Our target is the iron-sulfur cluster assembly protein CyaY from Gammaproteobacteria: MTDSEFHQQVDELLISFEEIIDNSDVELDYENSNSILTLYCRDGSQIIMNKQAPLHQLWVATKANGHHFAFINDAWIDNRTQQELSQVLTEAVKNQGGENVSF

We start from this 70-residue minibinder: QSVDEIFEEALKEYNEWLRQQGKKTIDPYDTDDWDDDTWKAYFEFMIIFKEALRANMGASRRRRRRRKRQ

The site lies largely on the target's strands. The binder's second helix rests against target residues Ile36, Ile48 and Ala61, the loop before that helix meets the target's Leu55, Trp59 and His68, and an arginine-rich tail runs past an acidic stretch of the target. Every structure and outcome here comes from computation, and no affinity has been measured.

We begin with W34F, in a binder loop where Trp34 makes no steady contact with the target. If this mutation were made, binding would probably be improved. Phe34 makes no steady contact either, so the contacts don't explain the gain. This mutant becomes the best design so far.

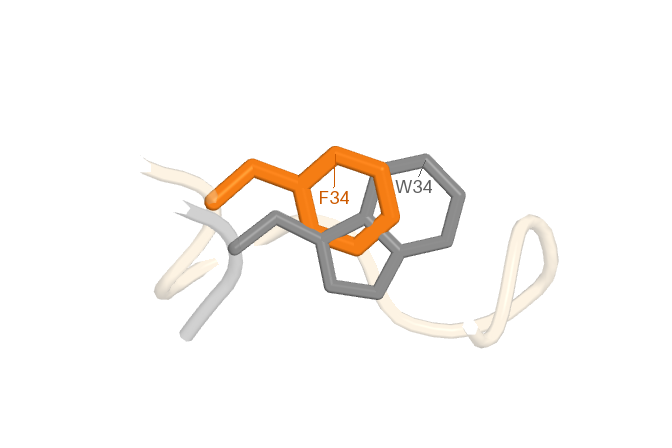
W34F is shown with the old side chain in gray and the new one in orange, and no target residue, blue in these close-ups, is near enough to draw. In every panel, a dashed line is a polar contact in that particular model; the text follows the consensus of the predictions, so the two can differ.

Next comes F7L/R69K. The binder's Phe7, in the first helix, grazes the target's Gln52 and Trp59, while Arg69 in the tail forms a salt bridge with the target's Asp25. Introduced into this binder, the pair is a predicted setback. Leu7 brushes only Gln52, and Lys69 rests against Asp25 without the salt bridge. Either loss could be responsible, and we keep neither mutation.

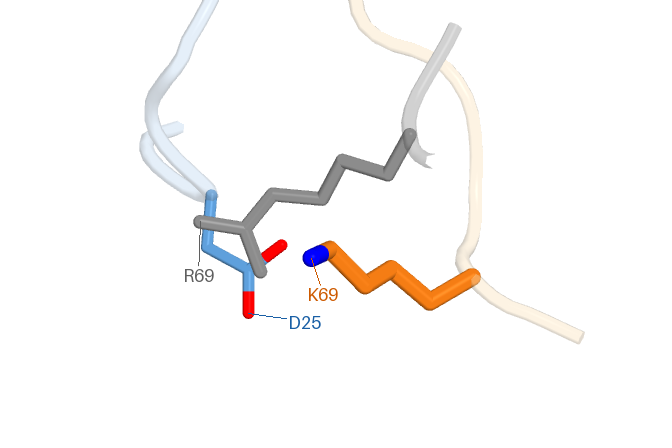
R69K is shown beside target Asp25, with the old binder laid onto the new pose.

F43D takes us to the binder's second helix, where Phe43 lies against the target's Gln46 and Ala61. As far as predicted binding goes, it is severely detrimental. The mutant cannot be placed on the target with confidence, so there are no new contacts to describe. Presumably a short, charged side chain cannot replace the ring's broad surface, and is costly to shield from water.

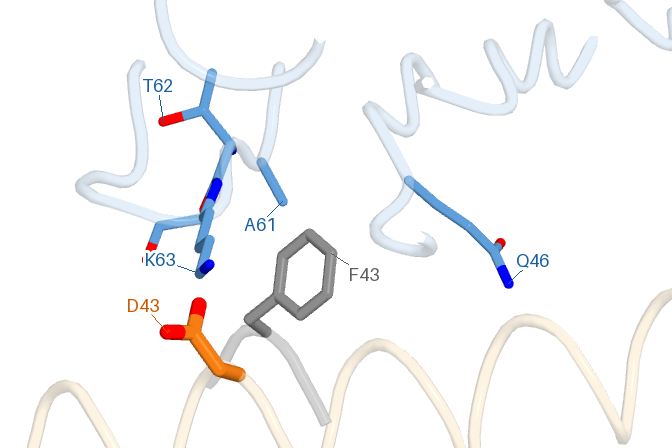
F43D is laid onto the earlier pose, near target Gln46, Ala61, Thr62 and Lys63.

F43W replaces the same ring over the target's Gln46 and Ala61. With it in place, predicted binding stays about level. Trp43 keeps both neighbors, extends to the target's Ser45, Thr62 and Lys63, and hydrogen-bonds to the backbone of Gln46. There seems to be room for a larger aromatic, but the extra contact brings no clear benefit, and we stay with phenylalanine.

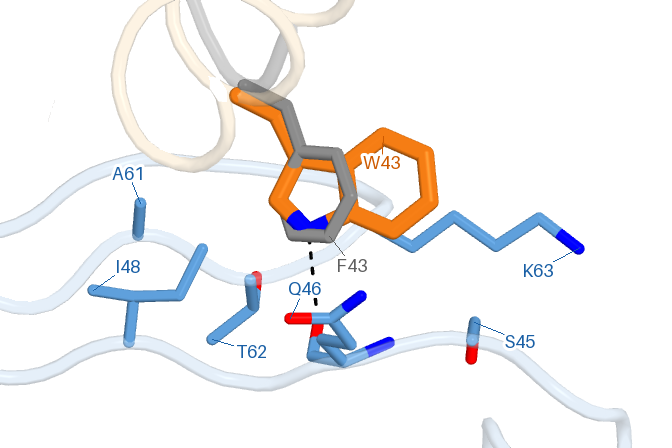
F43W is shown among target Ser45, Gln46, Ile48, Ala61, Thr62 and Lys63.

R63K falls in the short strand of the binder's tail, where Arg63 skims the target's Tyr30, Glu31 and Asn32. Here predicted binding is essentially unaffected. Lys63 just reaches Tyr30. Exchanging one lightly engaged positive side chain for another probably changes little, and we leave the arginine.

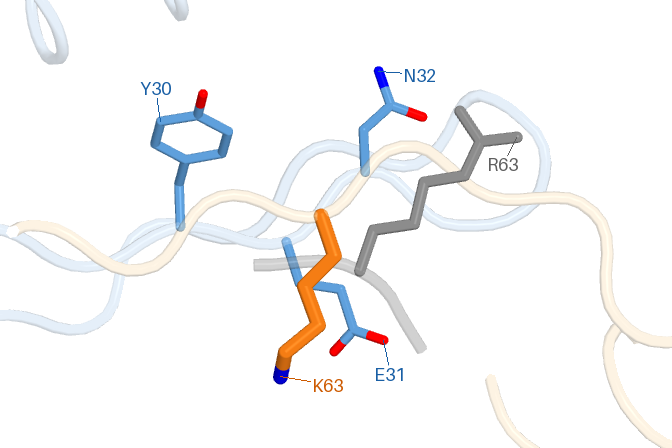
R63K is shown near target Tyr30, Glu31 and Asn32.

F7S revisits the binder ring that grazes the target's Gln52 and Trp59. If it were made, binding would probably be badly compromised. Ser7 has no steady target contact, and the pose shifts. The binder's Asp4 leaves target Pro54, its Tyr29 moves from target Trp59 to Pro54, and its Pro28 loses a backbone hydrogen bond to target His68. New contacts from the binder's Thr31 and Phe34 do not compensate. I suspect Phe7 supports the neighboring loop, which would explain why such a light contact matters so much.

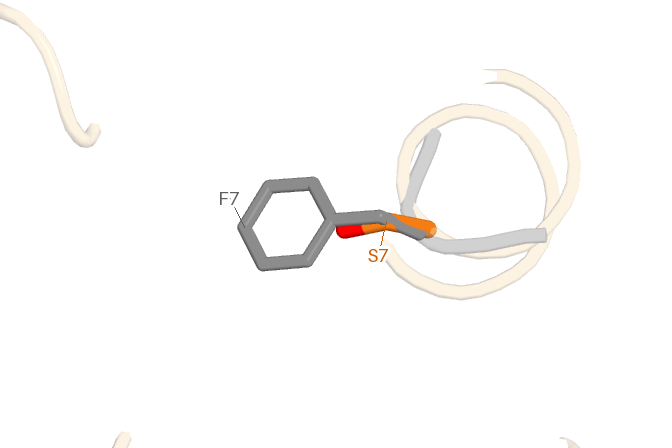
F7S is shown with the old binder laid onto the new pose and no target residue in range.

R69V changes only the binder arginine that pairs with the target's Asp25. Introduced into this design, it is a predicted setback. Val69 is short and uncharged, and finds no steady partner. The lost salt bridge is the likely cause, which would also fit the earlier mutant carrying lysine here. Arg69 stays.

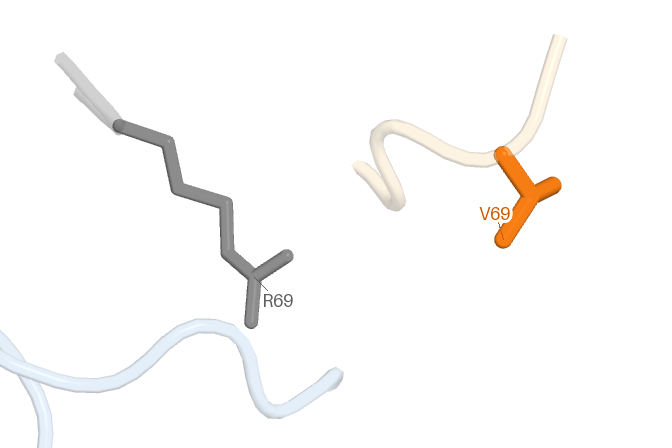
R69V is shown with the old binder laid onto the new pose and no target residue in range.

Now consider T31M, in the loop between the binder's helices, where Thr31 only just reaches the target's His68 and Arg80. As far as binding the target goes, it is predicted to be beneficial. Met31 settles against the target's Gly66, His67, His68 and Arg80. Its long, flexible side chain probably covers a surface that threonine is too short to use. We carry it forward in the best design so far.

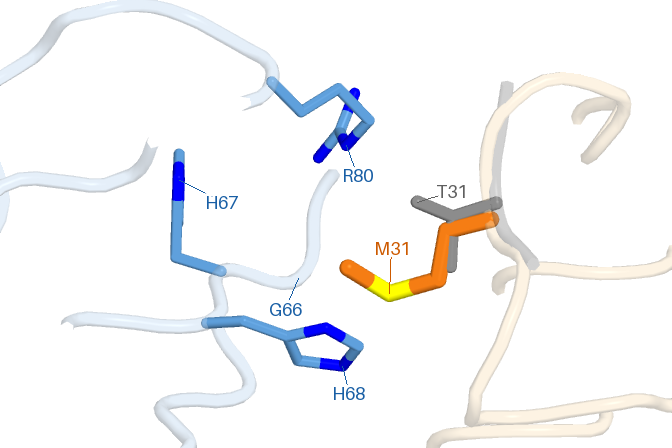
T31M is shown with target Gly66, His67, His68 and Arg80.

P28A is in the same binder loop. Pro28 sits against the target's Trp59, and its backbone hydrogen-bonds to the target's His68. With alanine in place, predicted binding falls. Both interactions survive, so the contacts alone don't account for this. Proline may stiffen the loop or cover the tryptophan ring more fully, and we keep it.

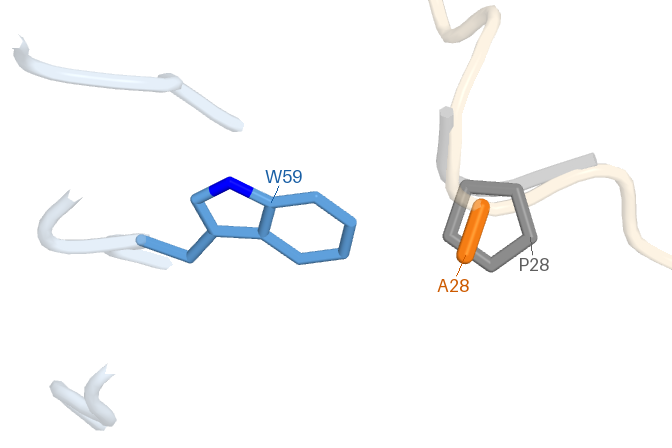
P28A is shown against target Trp59.

W39A/R61S changes two separate parts of the binder. Trp39, in the second helix, covers the target's Asn65 and Gly66, while Arg61 in the tail brushes the target's Glu31, Asn32 and Ser33. With this pair, predicted binding suffers. Ala39 barely reaches the target's Ala64, and Ser61 makes a backbone-to-backbone hydrogen bond with the target's Asn34. The binder's Phe34 now meets Asn65 and Gly66, and its Tyr42 meets target Ala61. Losing the large tryptophan ring is a plausible cause, though this mutant cannot separate the two mutations. We drop both.

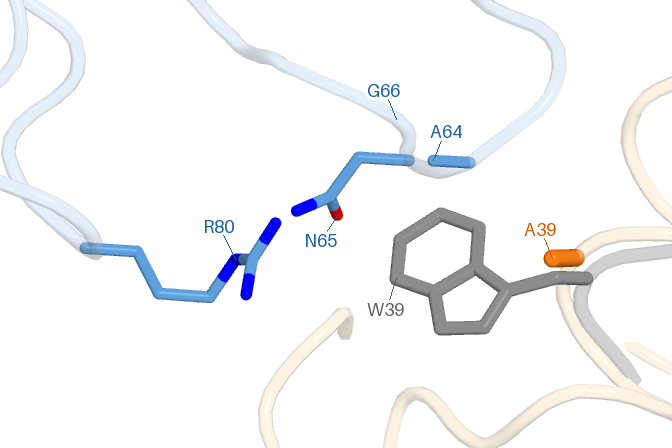
W39A is shown near target Ala64, Asn65, Gly66 and Arg80.

L53V lies farther along the binder's second helix, where Leu53 rests on the target's Asn34 and Ile36. If it were made, binding would probably be improved. Val53 keeps the same partners. Nearby, the binder's Lys50 trades a hydrogen bond to target Thr38 for packing against it, while binder Phe43 and Met46 lose touch with target Ile48 and Asn50, respectively. A smaller side chain may let the helix seat more comfortably, although the contacts offer no clear explanation. This is now the best design so far.

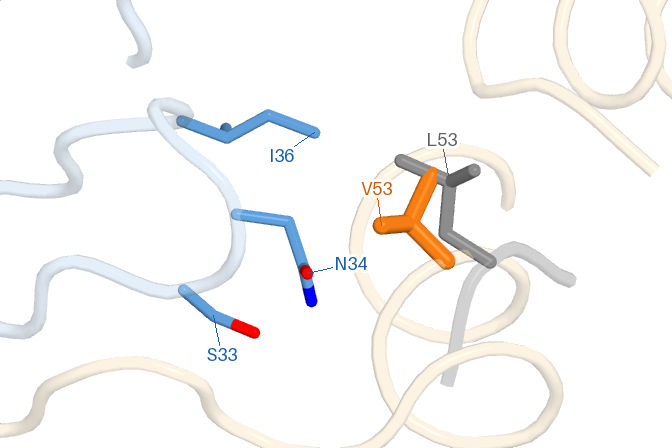
L53V is shown with target Ser33, Asn34 and Ile36.

R62F/R65K returns to the binder's tail. Arg62 forms a salt bridge with the target's Glu31, and the backbone of Arg65 hydrogen-bonds to the target's Asp29. Introduced together, the mutations are a neutral change for predicted binding. Phe62 lies against Glu31 without a charge to pair, and Lys65 keeps the backbone bond. The binder's Arg67 gains a salt bridge to target Glu27, which may offset the one lost. We adopt neither mutation.

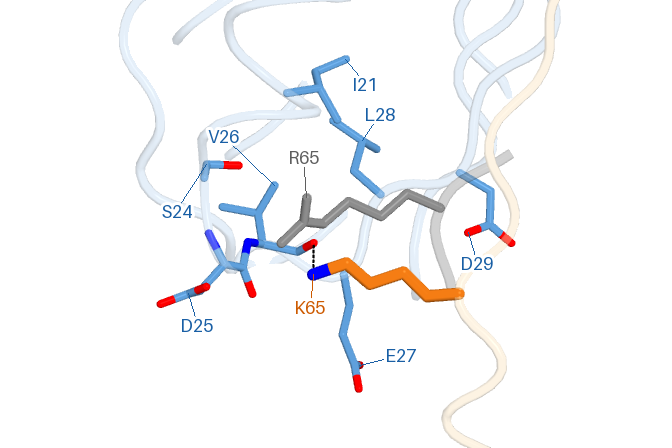
R65K is shown beside target Ile21 and the stretch from Ser24 to Asp29.

In F43Y/S60T, we replace the binder's Phe43, which now contacts the target's Gln46, Ala61 and Thr62, and its Ser60, which skims the target's Ser33 and Asn34. For predicted binding, the combination is beneficial. Tyr43 hydrogen-bonds to the backbone of Gln46 and lies against target Thr62 and Lys63, while Thr60 has no steady contact. The binder also gains packing from Tyr42 to target Ala61 and from Ile47 to target Ile48, plus a salt bridge from Arg62 to target Glu18. It is tempting to credit the tyrosine, but tryptophan bonded to the same backbone without a gain, and neither mutation is tested alone. Both go into the best design so far.

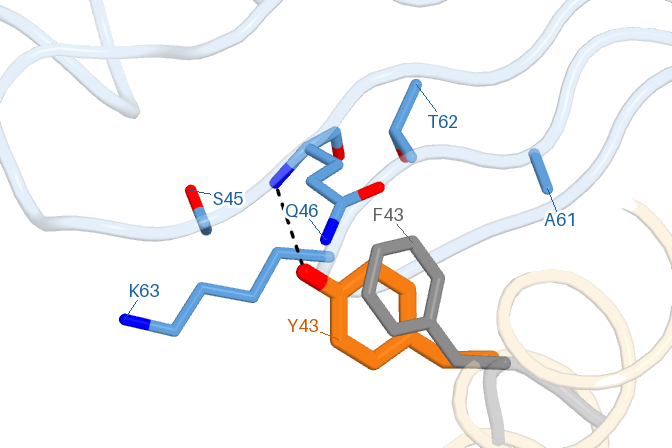
F43Y is shown among target Ser45, Gln46, Ala61, Thr62 and Lys63.

R69L replaces a binder arginine that, in this design, has no steady target contact. With leucine in place, predicted binding stays level. Leu69 finds no partner either, and the tail rearranges, with the binder's Arg62 switching from target Glu18 to Glu31. Arginine at position 69 apparently matters only while it has a salt bridge to lose. The best design so far is unchanged.

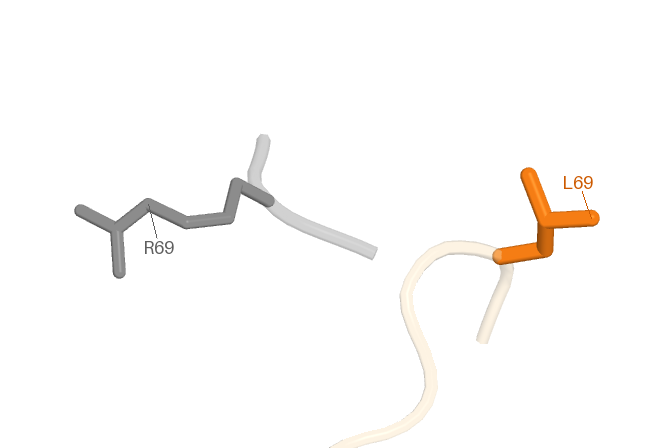
R69L is shown with the old binder laid onto the new pose and no target residue in range.

We try R63K again in this newer background, where the binder's Arg63 brushes the target's Tyr30 and Glu31. Predicted binding is largely unaffected. Lys63 packs against the target's Asp22 and Tyr30 and makes a backbone-to-backbone hydrogen bond with Tyr30. Meanwhile the binder's Arg64 gives up its Asp22 salt bridge and its packing on Tyr30. One basic residue seems to stand in for its neighbor, and we retain the arginine.

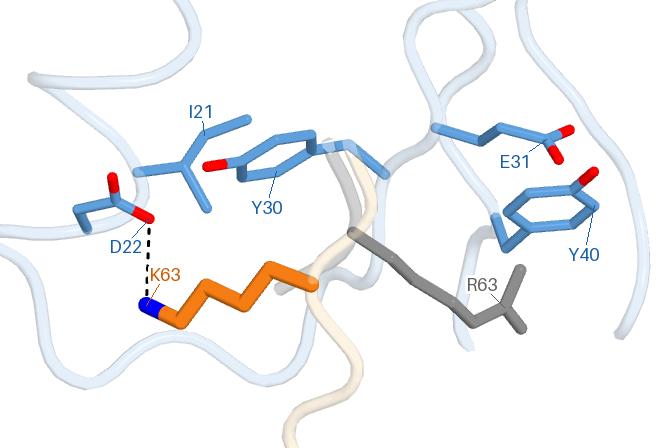
R63K is shown with target Ile21, Asp22, Tyr30, Glu31 and Tyr40.

Now we take R61S by itself. The binder's Arg61 currently touches the target's Glu31 and Ser33, forming a salt bridge with the glutamate. If this mutation were made, binding would probably be about the same. Ser61 keeps only the Ser33 contact, so that salt bridge looks dispensable. This points toward W39A as the trouble in the earlier pair, though the background has changed since. We leave Arg61 in place.

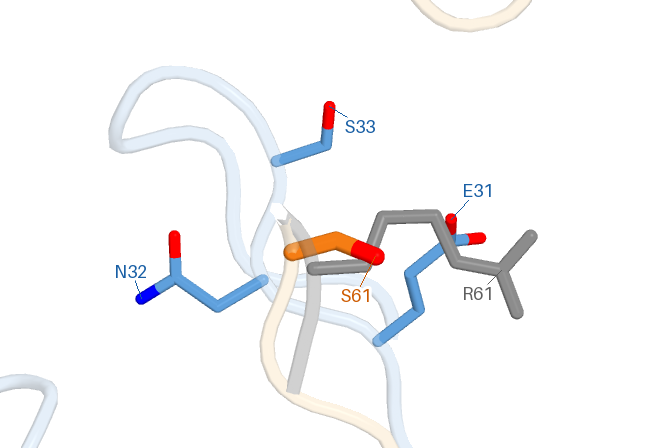
R61S is shown near target Glu31, Asn32 and Ser33.

K12R is in the binder's first helix, where Lys12 has no steady target contact. Introduced into this binder, it is predicted to be a neutral change. Arg12 stays clear of the target too, as we might expect when the charge is conserved away from the interface. A new hydrogen bond from binder Arg64 to the backbone of target Ile21 brings no evident benefit, and the lysine stays.

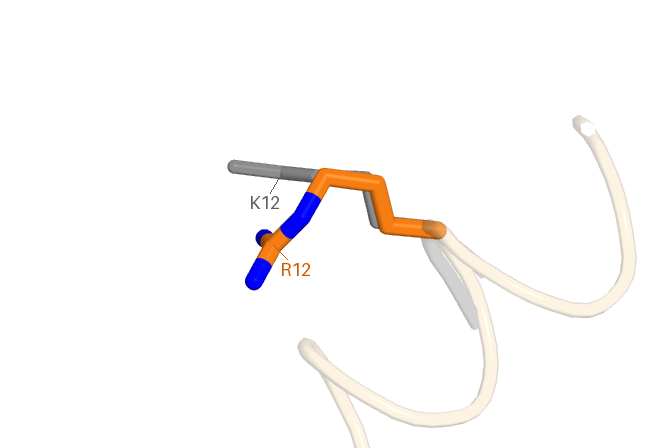
K12R is shown with no target residue close enough to draw.

D32E lengthens an acidic side chain in the binder's central loop, where Asp32 just grazes the target's Arg80. As far as predicted binding goes, it is neutral. Glu32 also only grazes Arg80, so the added reach apparently yields no steady salt bridge. We do not keep it.

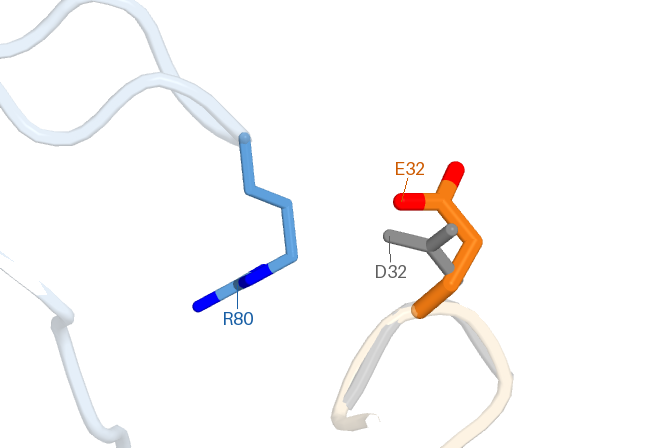
D32E is shown near target Arg80.

The best design overall therefore carries T31M/W34F/F43Y/L53V/S60T. It has a confidently modelled interface and is predicted to bind far better than the starting design. Here is its sequence: QSVDEIFEEALKEYNEWLRQQGKKTIDPYDMDDFDDDTWKAYYEFMIIFKEAVRANMGATRRRRRRRKRQ

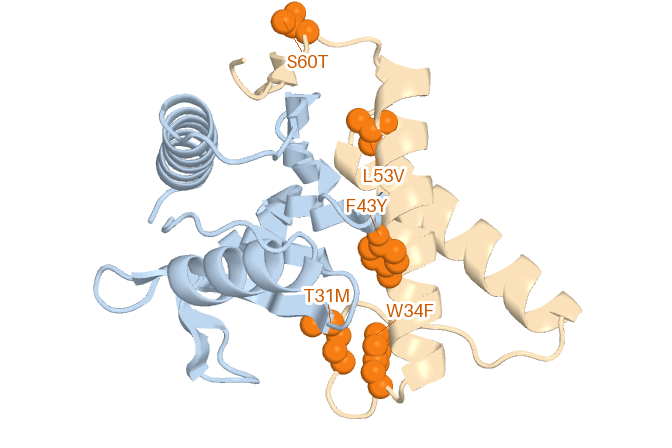
The final complex shows the target in pale blue, the binder in pale orange and the side chains that differ from the start as orange spheres.

So what does this target want? Around its Trp59 and His68, the predictions favor a binder with phenylalanine at 7, proline at 28 and the long nonpolar side chain of methionine at 31. The binder's Tyr29 also packs here, though it is never varied. Phenylalanine is preferred to tryptophan at binder position 34, for reasons the contacts don't reveal.

Along the binder's second helix, the predictions favor an aromatic ring at 43, with tyrosine doing best in the company of Thr60, and a compact valine at 53, against the target's Ile36. The large ring at 39, over the target's Asn65 and Gly66, is probably worth keeping. The binder's Met46, Ile47, Phe49, Lys50 and Arg54 fill out this face in the model, but remain untested.

The basic tail follows the target's Glu18, Asp22, Asp25, Asp29 and Glu31. Its partners shift readily and several substitutions are tolerated, but the predictions favor keeping arginine at 69 when it pairs with Asp25. Above all, they argue against putting aspartate at binder position 43 or serine at 7, where a small polar side chain takes the place of an aromatic ring.